The surface this antibody Fv covers is a patch of beta strands and adjoining loops, mixing aromatic, polar and charged side chains, on large ribosomal subunit protein bL25 from Nitratidesulfovibrio vulgaris.

Target sequence: MSELKTLSVRKRDGLGKGANRKLRAKTLVPGVFYNAEGLNVPIEMDTLPVEKLFEAVGRTTVFNIEVDDNGTKSTHPALFWQIQYHPVKNRFSHIDFRGVDLEKPVKIRVPLEFTGTAKGVKVGGKLEVYREALDISAKPLQMPSKITIDLTDLEIGKTISVNDLPLGEGVCAVADRNFAIVAVVSPKGEE

Starting binder: VH: EVQLVESGGGLVQPGGSLKLSCAASGFTISPDMMNWVRQAPGKGLEWVARINPEMFDYDTYYADSVKDRFTISRDDSKNTAYLQMNNLKTEDTAVYYCARLPQRLSNYFAYWGQGTLVTVSS VL: QTVVTQEPSLTVSPGGTVTLTCGSSTGAVTTENFANWVQQKPGQAPRGLIGSTNIRASGTPARFSGSLLGGKAALTLSGVQPEDEAEYYCLLGVGGLRVFGGGTKLTVL

Predicted structure:
Amino acid sequence: MSELKTLSVRKRDGLGKGANRKLRAKTLVPGVFYNAEGLNVPIEMDTLPVEKLFEAVGRTTVFNIEVDDNGTKSTHPALFWQIQYHPVKNRFSHIDFRGVDLEKPVKIRVPLEFTGTAKGVKVGGKLEVYREALDISAKPLQMPSKITIDLTDLEIGKTISVNDLPLGEGVCAVADRNFAIVAVVSPKGEE
Amino acid sequence: EVQLVESGGGLVQPGGSLKLSCAASGFTISPDMMNWVRQAPGKGLEWVARINPEMFDYDTYYADSVKDRFTISRDDSKNTAYLQMNNLKTEDTAVYYCARLPQRLSNYFAYWGQGTLVTVSS
Amino acid sequence: QTVVTQEPSLTVSPGGTVTLTCGSSTGAVTTENFANWVQQKPGQAPRGLIGSTNIRASGTPARFSGSLLGGKAALTLSGVQPEDEAEYYCLLGVGGLRVFGGGTKLTVL
């Protein structure tokens, strides 16, 4: 197992909209780290390192967050949880990090990736995509970054549903029924 | 205005049961950890129970003094937390507060109700 | 069972400085214990002052500050006012549980 990526952050004392505006002026991003034990730490971090980390891990890959409280450091496994962006600039304005237990499943919305050209489309059918992401339950280290769905054998009038997905051991879809994800329909609206 | 209002206190005999309610207004409890804290007459504060939000699976935690007798719950659609108290003992006599304890200034203001009195006496 | 220990009582003159401490039976208090300080005046519901070791709640006067000191959580009042006479409780998070100290009665004379 490769070592988890690590983000260094600092506990901060200043809070609120005015304090957050000062941080952003200094190329720092305000944020918060919280977990199930009730830890809730206001933090700040350098903009570029956190943007690079997000490019690597997204919202699905666990990393270590190292919190520096005046020289006393602690490290926690975490996920990017909520991100607020500047409304005009493509920059983070505030980030929530969720602490996780590596032995306990988490529920995360995971993007679907469709590959191949369906047989039904090759003969004139229309591809209809009903879902582009799915809620997945897995332990943090087993969480996939995406679910790849091969469309190659999909014929007119056929559907790929939740239960058809190629999920690995320990990775479960969170669904109340076997709903449709993608189908090929007749160009005249027939199925 | 932000408010927590406890209700359901009263006089009960030992071995009896009582269910407390904590209705919140002015904010939504759904993202919050909600707590019950009690204070016996002339005594200090004692933390009783906590329930996590849905994000953390509504996990519950109890002080040893009440474990297996008390059950904390919540109904986020009613913006209300509850404390079911069973097999009550005289040492459970206290004012019971519902609280959102401070963890972060901007998002987790400390909110305490005014309390509801539970008296366990023959 | 974790025991949280506070001074039972302290006395300070108006304008003086006092530090209340909060220790844990299970070891040094750190930021992982996210210490809270709660004020209670006679006949009133408790009021949260400090969370996460040193973060003032809204409405907490600047004369109140939180810190870690010698392996304990500390609440320092600088420039104490007569209205600060109250009972002060420390609350520590330990393993998913929360534990109050016995409280410190602060007398301002």

All structures and binding outcomes here come from prediction, not measurement. Binder residues carry H: or L: for the heavy or light chain, numbered sequentially along each, and unprefixed residues are the target's. Each variant is compared with the parent sequence, the best design up to that point.

What does isoleucine in place of H:Met55, in CDR-H2, do?

Result: Computed binding goes up, and this variant becomes the parent sequence. Like methionine, isoleucine rests against Trp81 and Arg98 and hydrogen-bonds to Arg98 through its backbone. Contact with Tyr34 is lost, as is that between H:Leu105 and Leu15. The contacts alone do not explain the gain, though a compact, less flexible side chain may fit better.

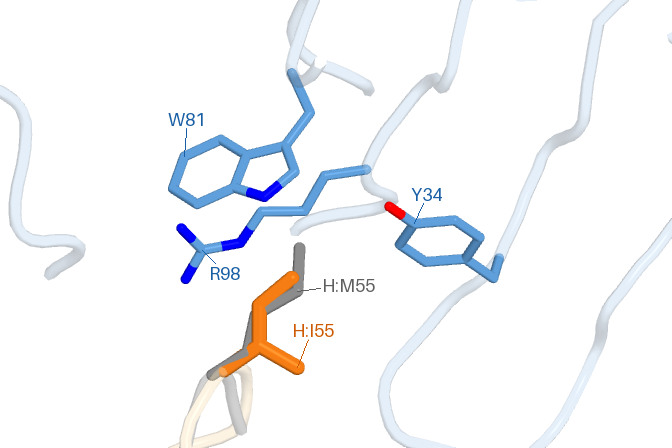
Isoleucine in place of H:Met55 near Tyr34, Trp81 and Arg98, with the old side chain gray, the new one orange and target residues blue. Each close-up shows one of several predicted models, with close polar atoms joined by dashes; the discussion ignores those that don't recur across predictions.

How does glutamate in place of H:Tyr108, in CDR-H3, fare?

Result: The modelled interaction stays about the same, so tyrosine remains. Although it lies against Asn40 in the starting design, it has no consistent target contact in the parent sequence. Glutamate has none either, which may be why exchanging a ring for a charge matters little.

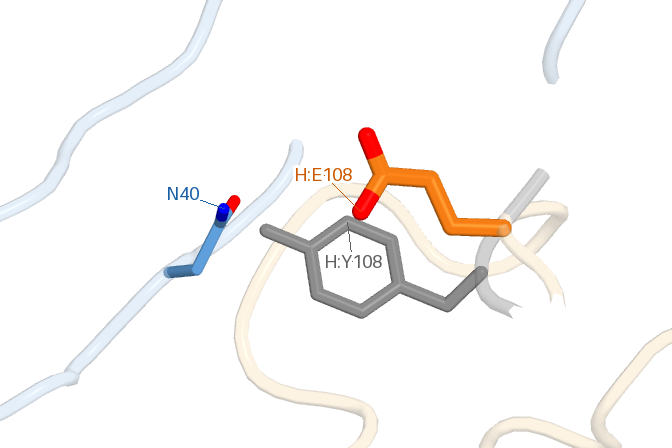
Glutamate in place of H:Tyr108, shown with Asn40.

What happens with asparagine in place of H:Asp59, in CDR-H2?

Result: Computed binding goes down, and the change is dropped. Aspartate forms a salt bridge with Lys104, whereas asparagine only grazes it. The hydrogen bond from L:Glu32 to Ser74 also disappears. Since aspartate and asparagine are close in size, the missing charge is the likely cause.

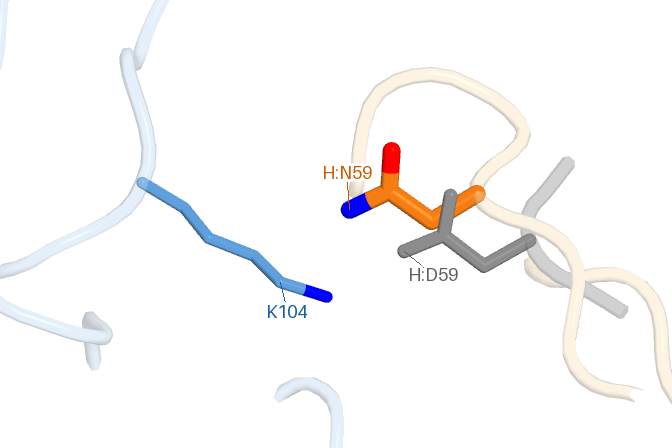
Asparagine in place of H:Asp59, shown with Lys104.

What is the effect of proline in place of H:Ile55?

Result: The modelled interaction gets much weaker, so isoleucine stays. No reliable pose emerges to compare with its contacts at Trp81 and Arg98. Proline restricts the backbone and lacks an amide hydrogen, so it may disrupt the loop and its backbone hydrogen bond to Arg98.

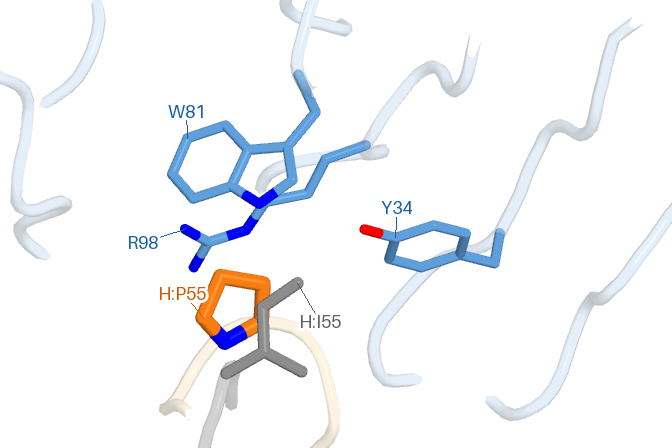
Proline in place of H:Ile55, shown with Tyr34, Trp81 and Arg98.

And phenylalanine in place of H:Ile55?

Result: Computed binding falls sharply, and isoleucine is again retained. This complex is also too uncertain to read contacts from. Methionine and isoleucine both fit beside Trp81 and Arg98, which suggests that hydrophobicity is not enough and a rigid ring is too bulky.

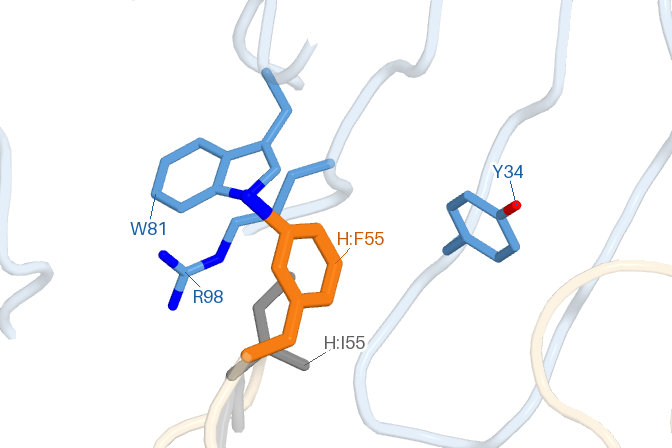
Phenylalanine in place of H:Ile55, shown with Tyr34, Trp81 and Arg98.

What comes of glutamine in place of H:Leu101, in CDR-H3?

Result: The modelled interaction gets much stronger, and the change joins the parent sequence. Leucine has no lasting contact with the target, and glutamine only brushes Gly38, but nearby H:Gln103 now settles against Tyr34. So light a touch hardly explains the large gain, which may come indirectly from a shift in how the loop sits.

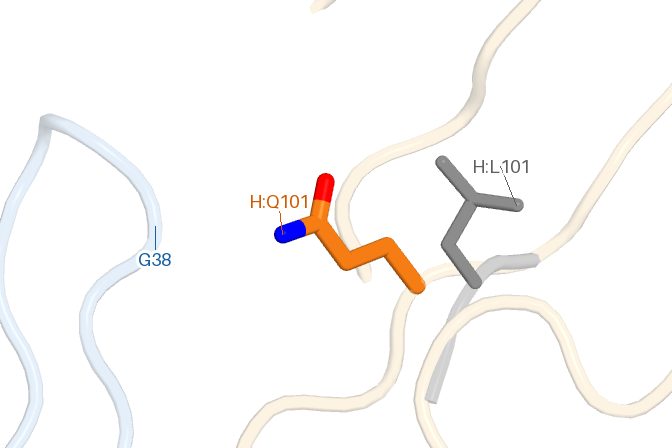
Glutamine in place of H:Leu101 near Gly38, with the old binder laid onto the new pose.

How does aspartate in place of H:Asn52, in CDR-H2, compare?

Result: Computed binding goes down steeply, so asparagine is kept. It hydrogen-bonds to the backbone of Ala36 in a target loop, while the variant cannot be placed with confidence. If that bond relies on the amide donating a hydrogen, aspartate would fail to make it and would put a negative charge near a carbonyl oxygen.

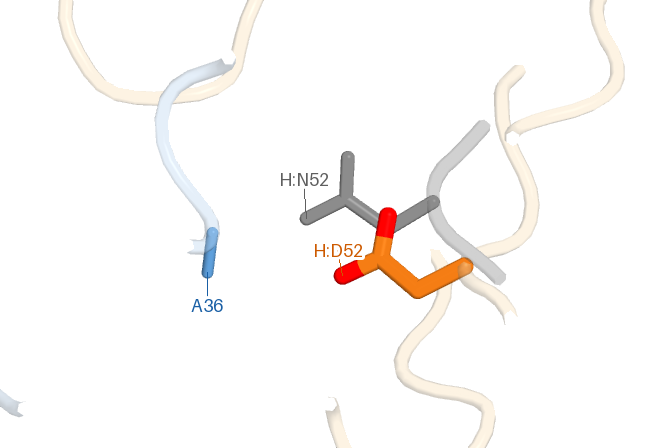
Aspartate in place of H:Asn52, shown with Ala36.

What does serine in place of L:Ile55, in CDR-L2, do?

Result: Computed binding holds roughly level, and the parent sequence stands. Isoleucine here leans on Pro42, while the smaller serine just reaches Lys11. Elsewhere, H:Arg104 gains a hydrogen bond to His94. Either the hydrophobic contact contributes little or the new bond offsets its loss.

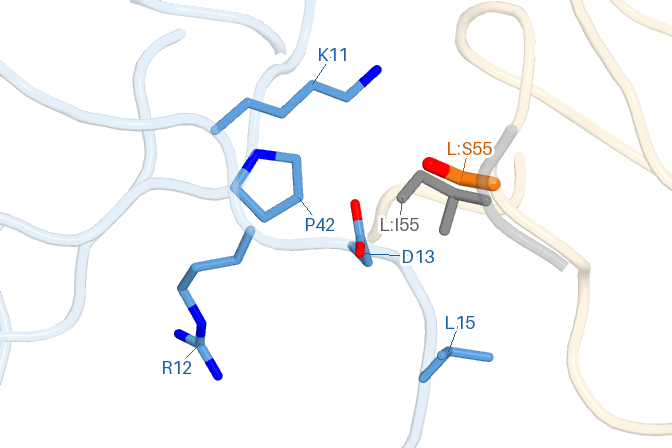
Serine in place of L:Ile55, shown with Lys11, Asp13, Leu15 and Pro42.

What about tryptophan in place of L:Thr53, in the same loop?

Result: The modelled interaction is about as strong as before, and the change is not adopted. Threonine only skims Lys11, whereas tryptophan lies against Lys11 and Asp69 and hydrogen-bonds to the latter. However, L:Thr31 loses its contact with Asp69 and L:Glu32 its bond to Ser74, so the large ring appears to trade one set of contacts for another.

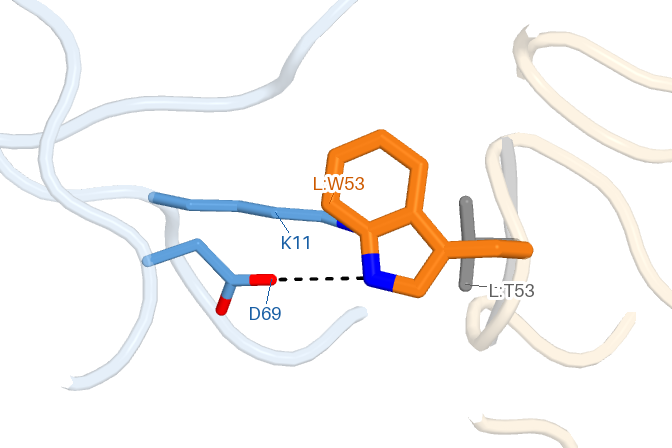
Tryptophan in place of L:Thr53, shown with Lys11 and Asp69.

How does histidine in place of H:Met33, in CDR-H1, fare?

Result: There is little difference in computed binding, so methionine stays. It covers Ala36 and Gly38, while histidine meets only Gly38, and H:Arg104 picks up contact with Asp96. The position seems to tolerate a more polar side chain without profiting from it.

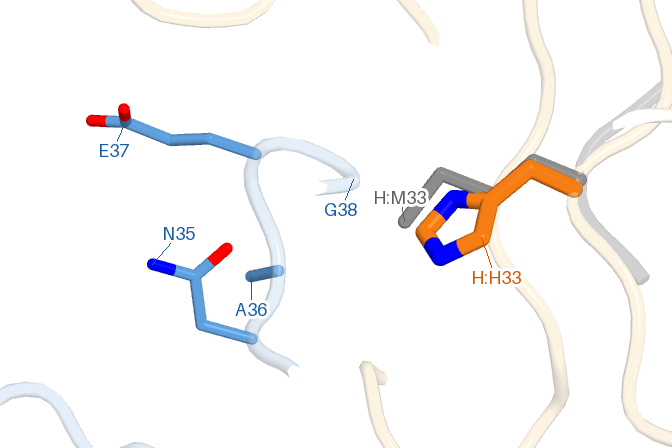
Histidine in place of H:Met33, shown with Asn35, Ala36, Glu37 and Gly38.

What happens with leucine in place of H:Gln103, in CDR-H3?

Result: Computed binding goes up, and leucine is carried forward. Both residues sit against Tyr34 and use their backbone to hydrogen-bond with Asn40. A nonpolar side chain plausibly suits the tyrosine ring better than an amide does. L:Thr31 also gains a hydrogen bond to Asp69, which may contribute.

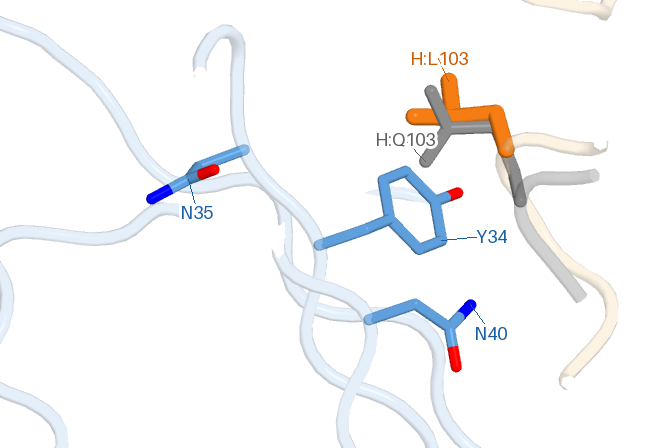
Leucine in place of H:Gln103, shown with Tyr34, Asn35 and Asn40.

What follows from serine in place of H:Leu105, two residues along?

Result: The modelled interaction is essentially unchanged, and leucine remains. Either residue bonds to Asn40 through its own backbone, which probably explains why the side chain matters little. The hydrogen bond from L:Thr31 to Asp69 is lost without evident cost.

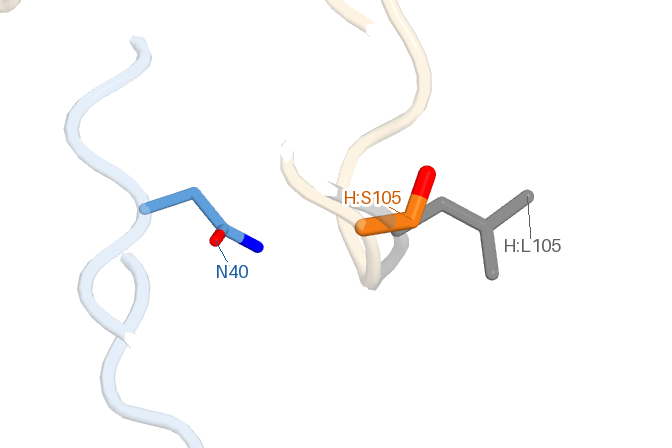
Serine in place of H:Leu105, shown with Asn40.

What is the effect of glutamine in place of L:Glu32, in CDR-L1?

Result: Computed binding stays about level, so glutamate is retained. It hydrogen-bonds to Ser74 and His76, while glutamine keeps only the bond to Ser74. Neither the charge nor the His76 bond appears essential here.

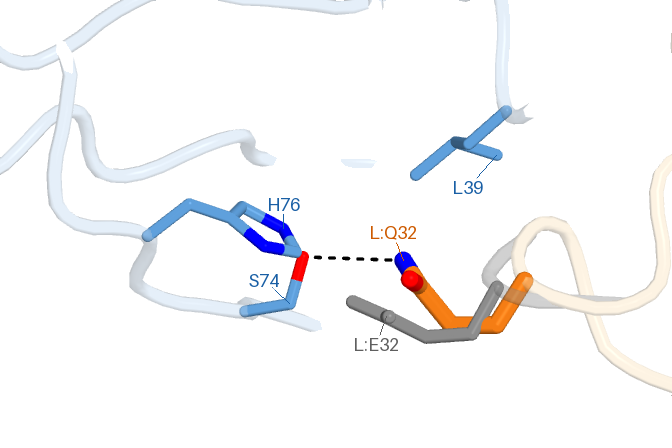
Glutamine in place of L:Glu32, shown with Leu39, Ser74 and His76.

How does glutamine in place of L:Asn54, in CDR-L2, compare?

Result: The modelled interaction is much the same, and the change is left out. Asparagine hydrogen-bonds to Lys11 and Asp13, the longer glutamine only to Asp13. Bonds from L:Thr31 to Asp69 and from the L:Ser52 backbone to Lys11 also go, while H:Glu54 gains a salt bridge with Lys107 that may compensate.

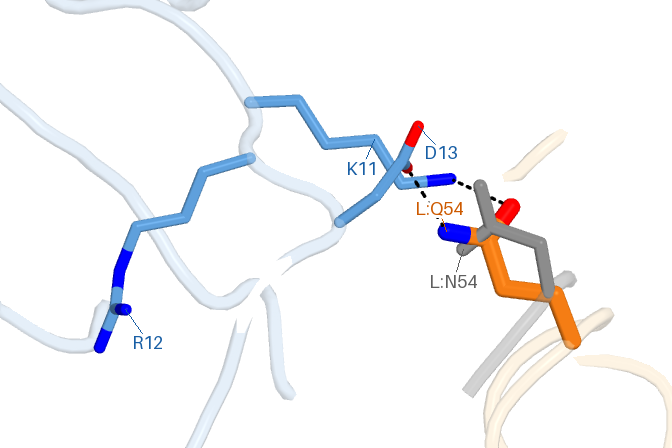
Glutamine in place of L:Asn54, shown with Lys11, Arg12 and Asp13.

The best design overall combines H:Ile55, H:Gln101 and H:Leu103. Its computed binding is far stronger than that of the start, and its interface is predicted with confidence.

Its sequence: VH: EVQLVESGGGLVQPGGSLKLSCAASGFTISPDMMNWVRQAPGKGLEWVARINPEIFDYDTYYADSVKDRFTISRDDSKNTAYLQMNNLKTEDTAVYYCARQPLRLSNYFAYWGQGTLVTVSS VL: QTVVTQEPSLTVSPGGTVTLTCGSSTGAVTTENFANWVQQKPGQAPRGLIGSTNIRASGTPARFSGSLLGGKAALTLSGVQPEDEAEYYCLLGVGGLRVFGGGTKLTVL

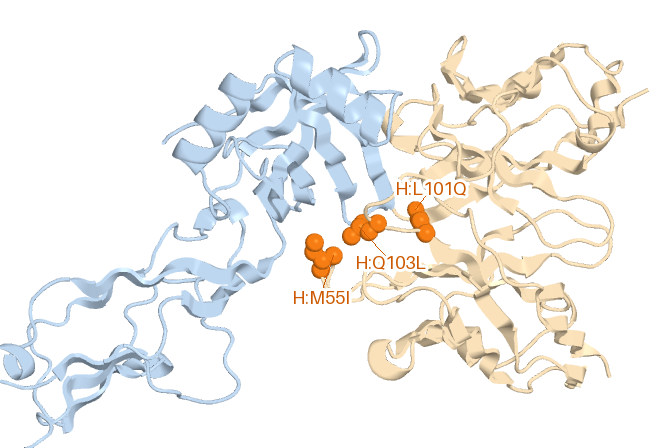
The whole final complex, with the target pale blue, the binder pale orange and side chains that differ from the start as orange spheres.

What does this target want from a binder?

In CDR-H2, the predictions favor a compact aliphatic side chain at H:55 against Trp81 and Arg98, a neutral amide at H:52 for the Ala36 backbone, and a negative charge at H:59 for Lys104. In CDR-H3, they favor glutamine over leucine at H:101, but leucine over glutamine at H:103, against Tyr34. H:Phe56 and H:Arg104 also meet Tyr34 in the final model, and the arginine pairs with Asp96, though no variant tests either.

The changes tried in the light chain and at H:33, H:105 and H:108 make little predicted difference, even when they add contacts. What the predictions advise against is proline or phenylalanine at H:55, aspartate at H:52, and removing the charge at H:59.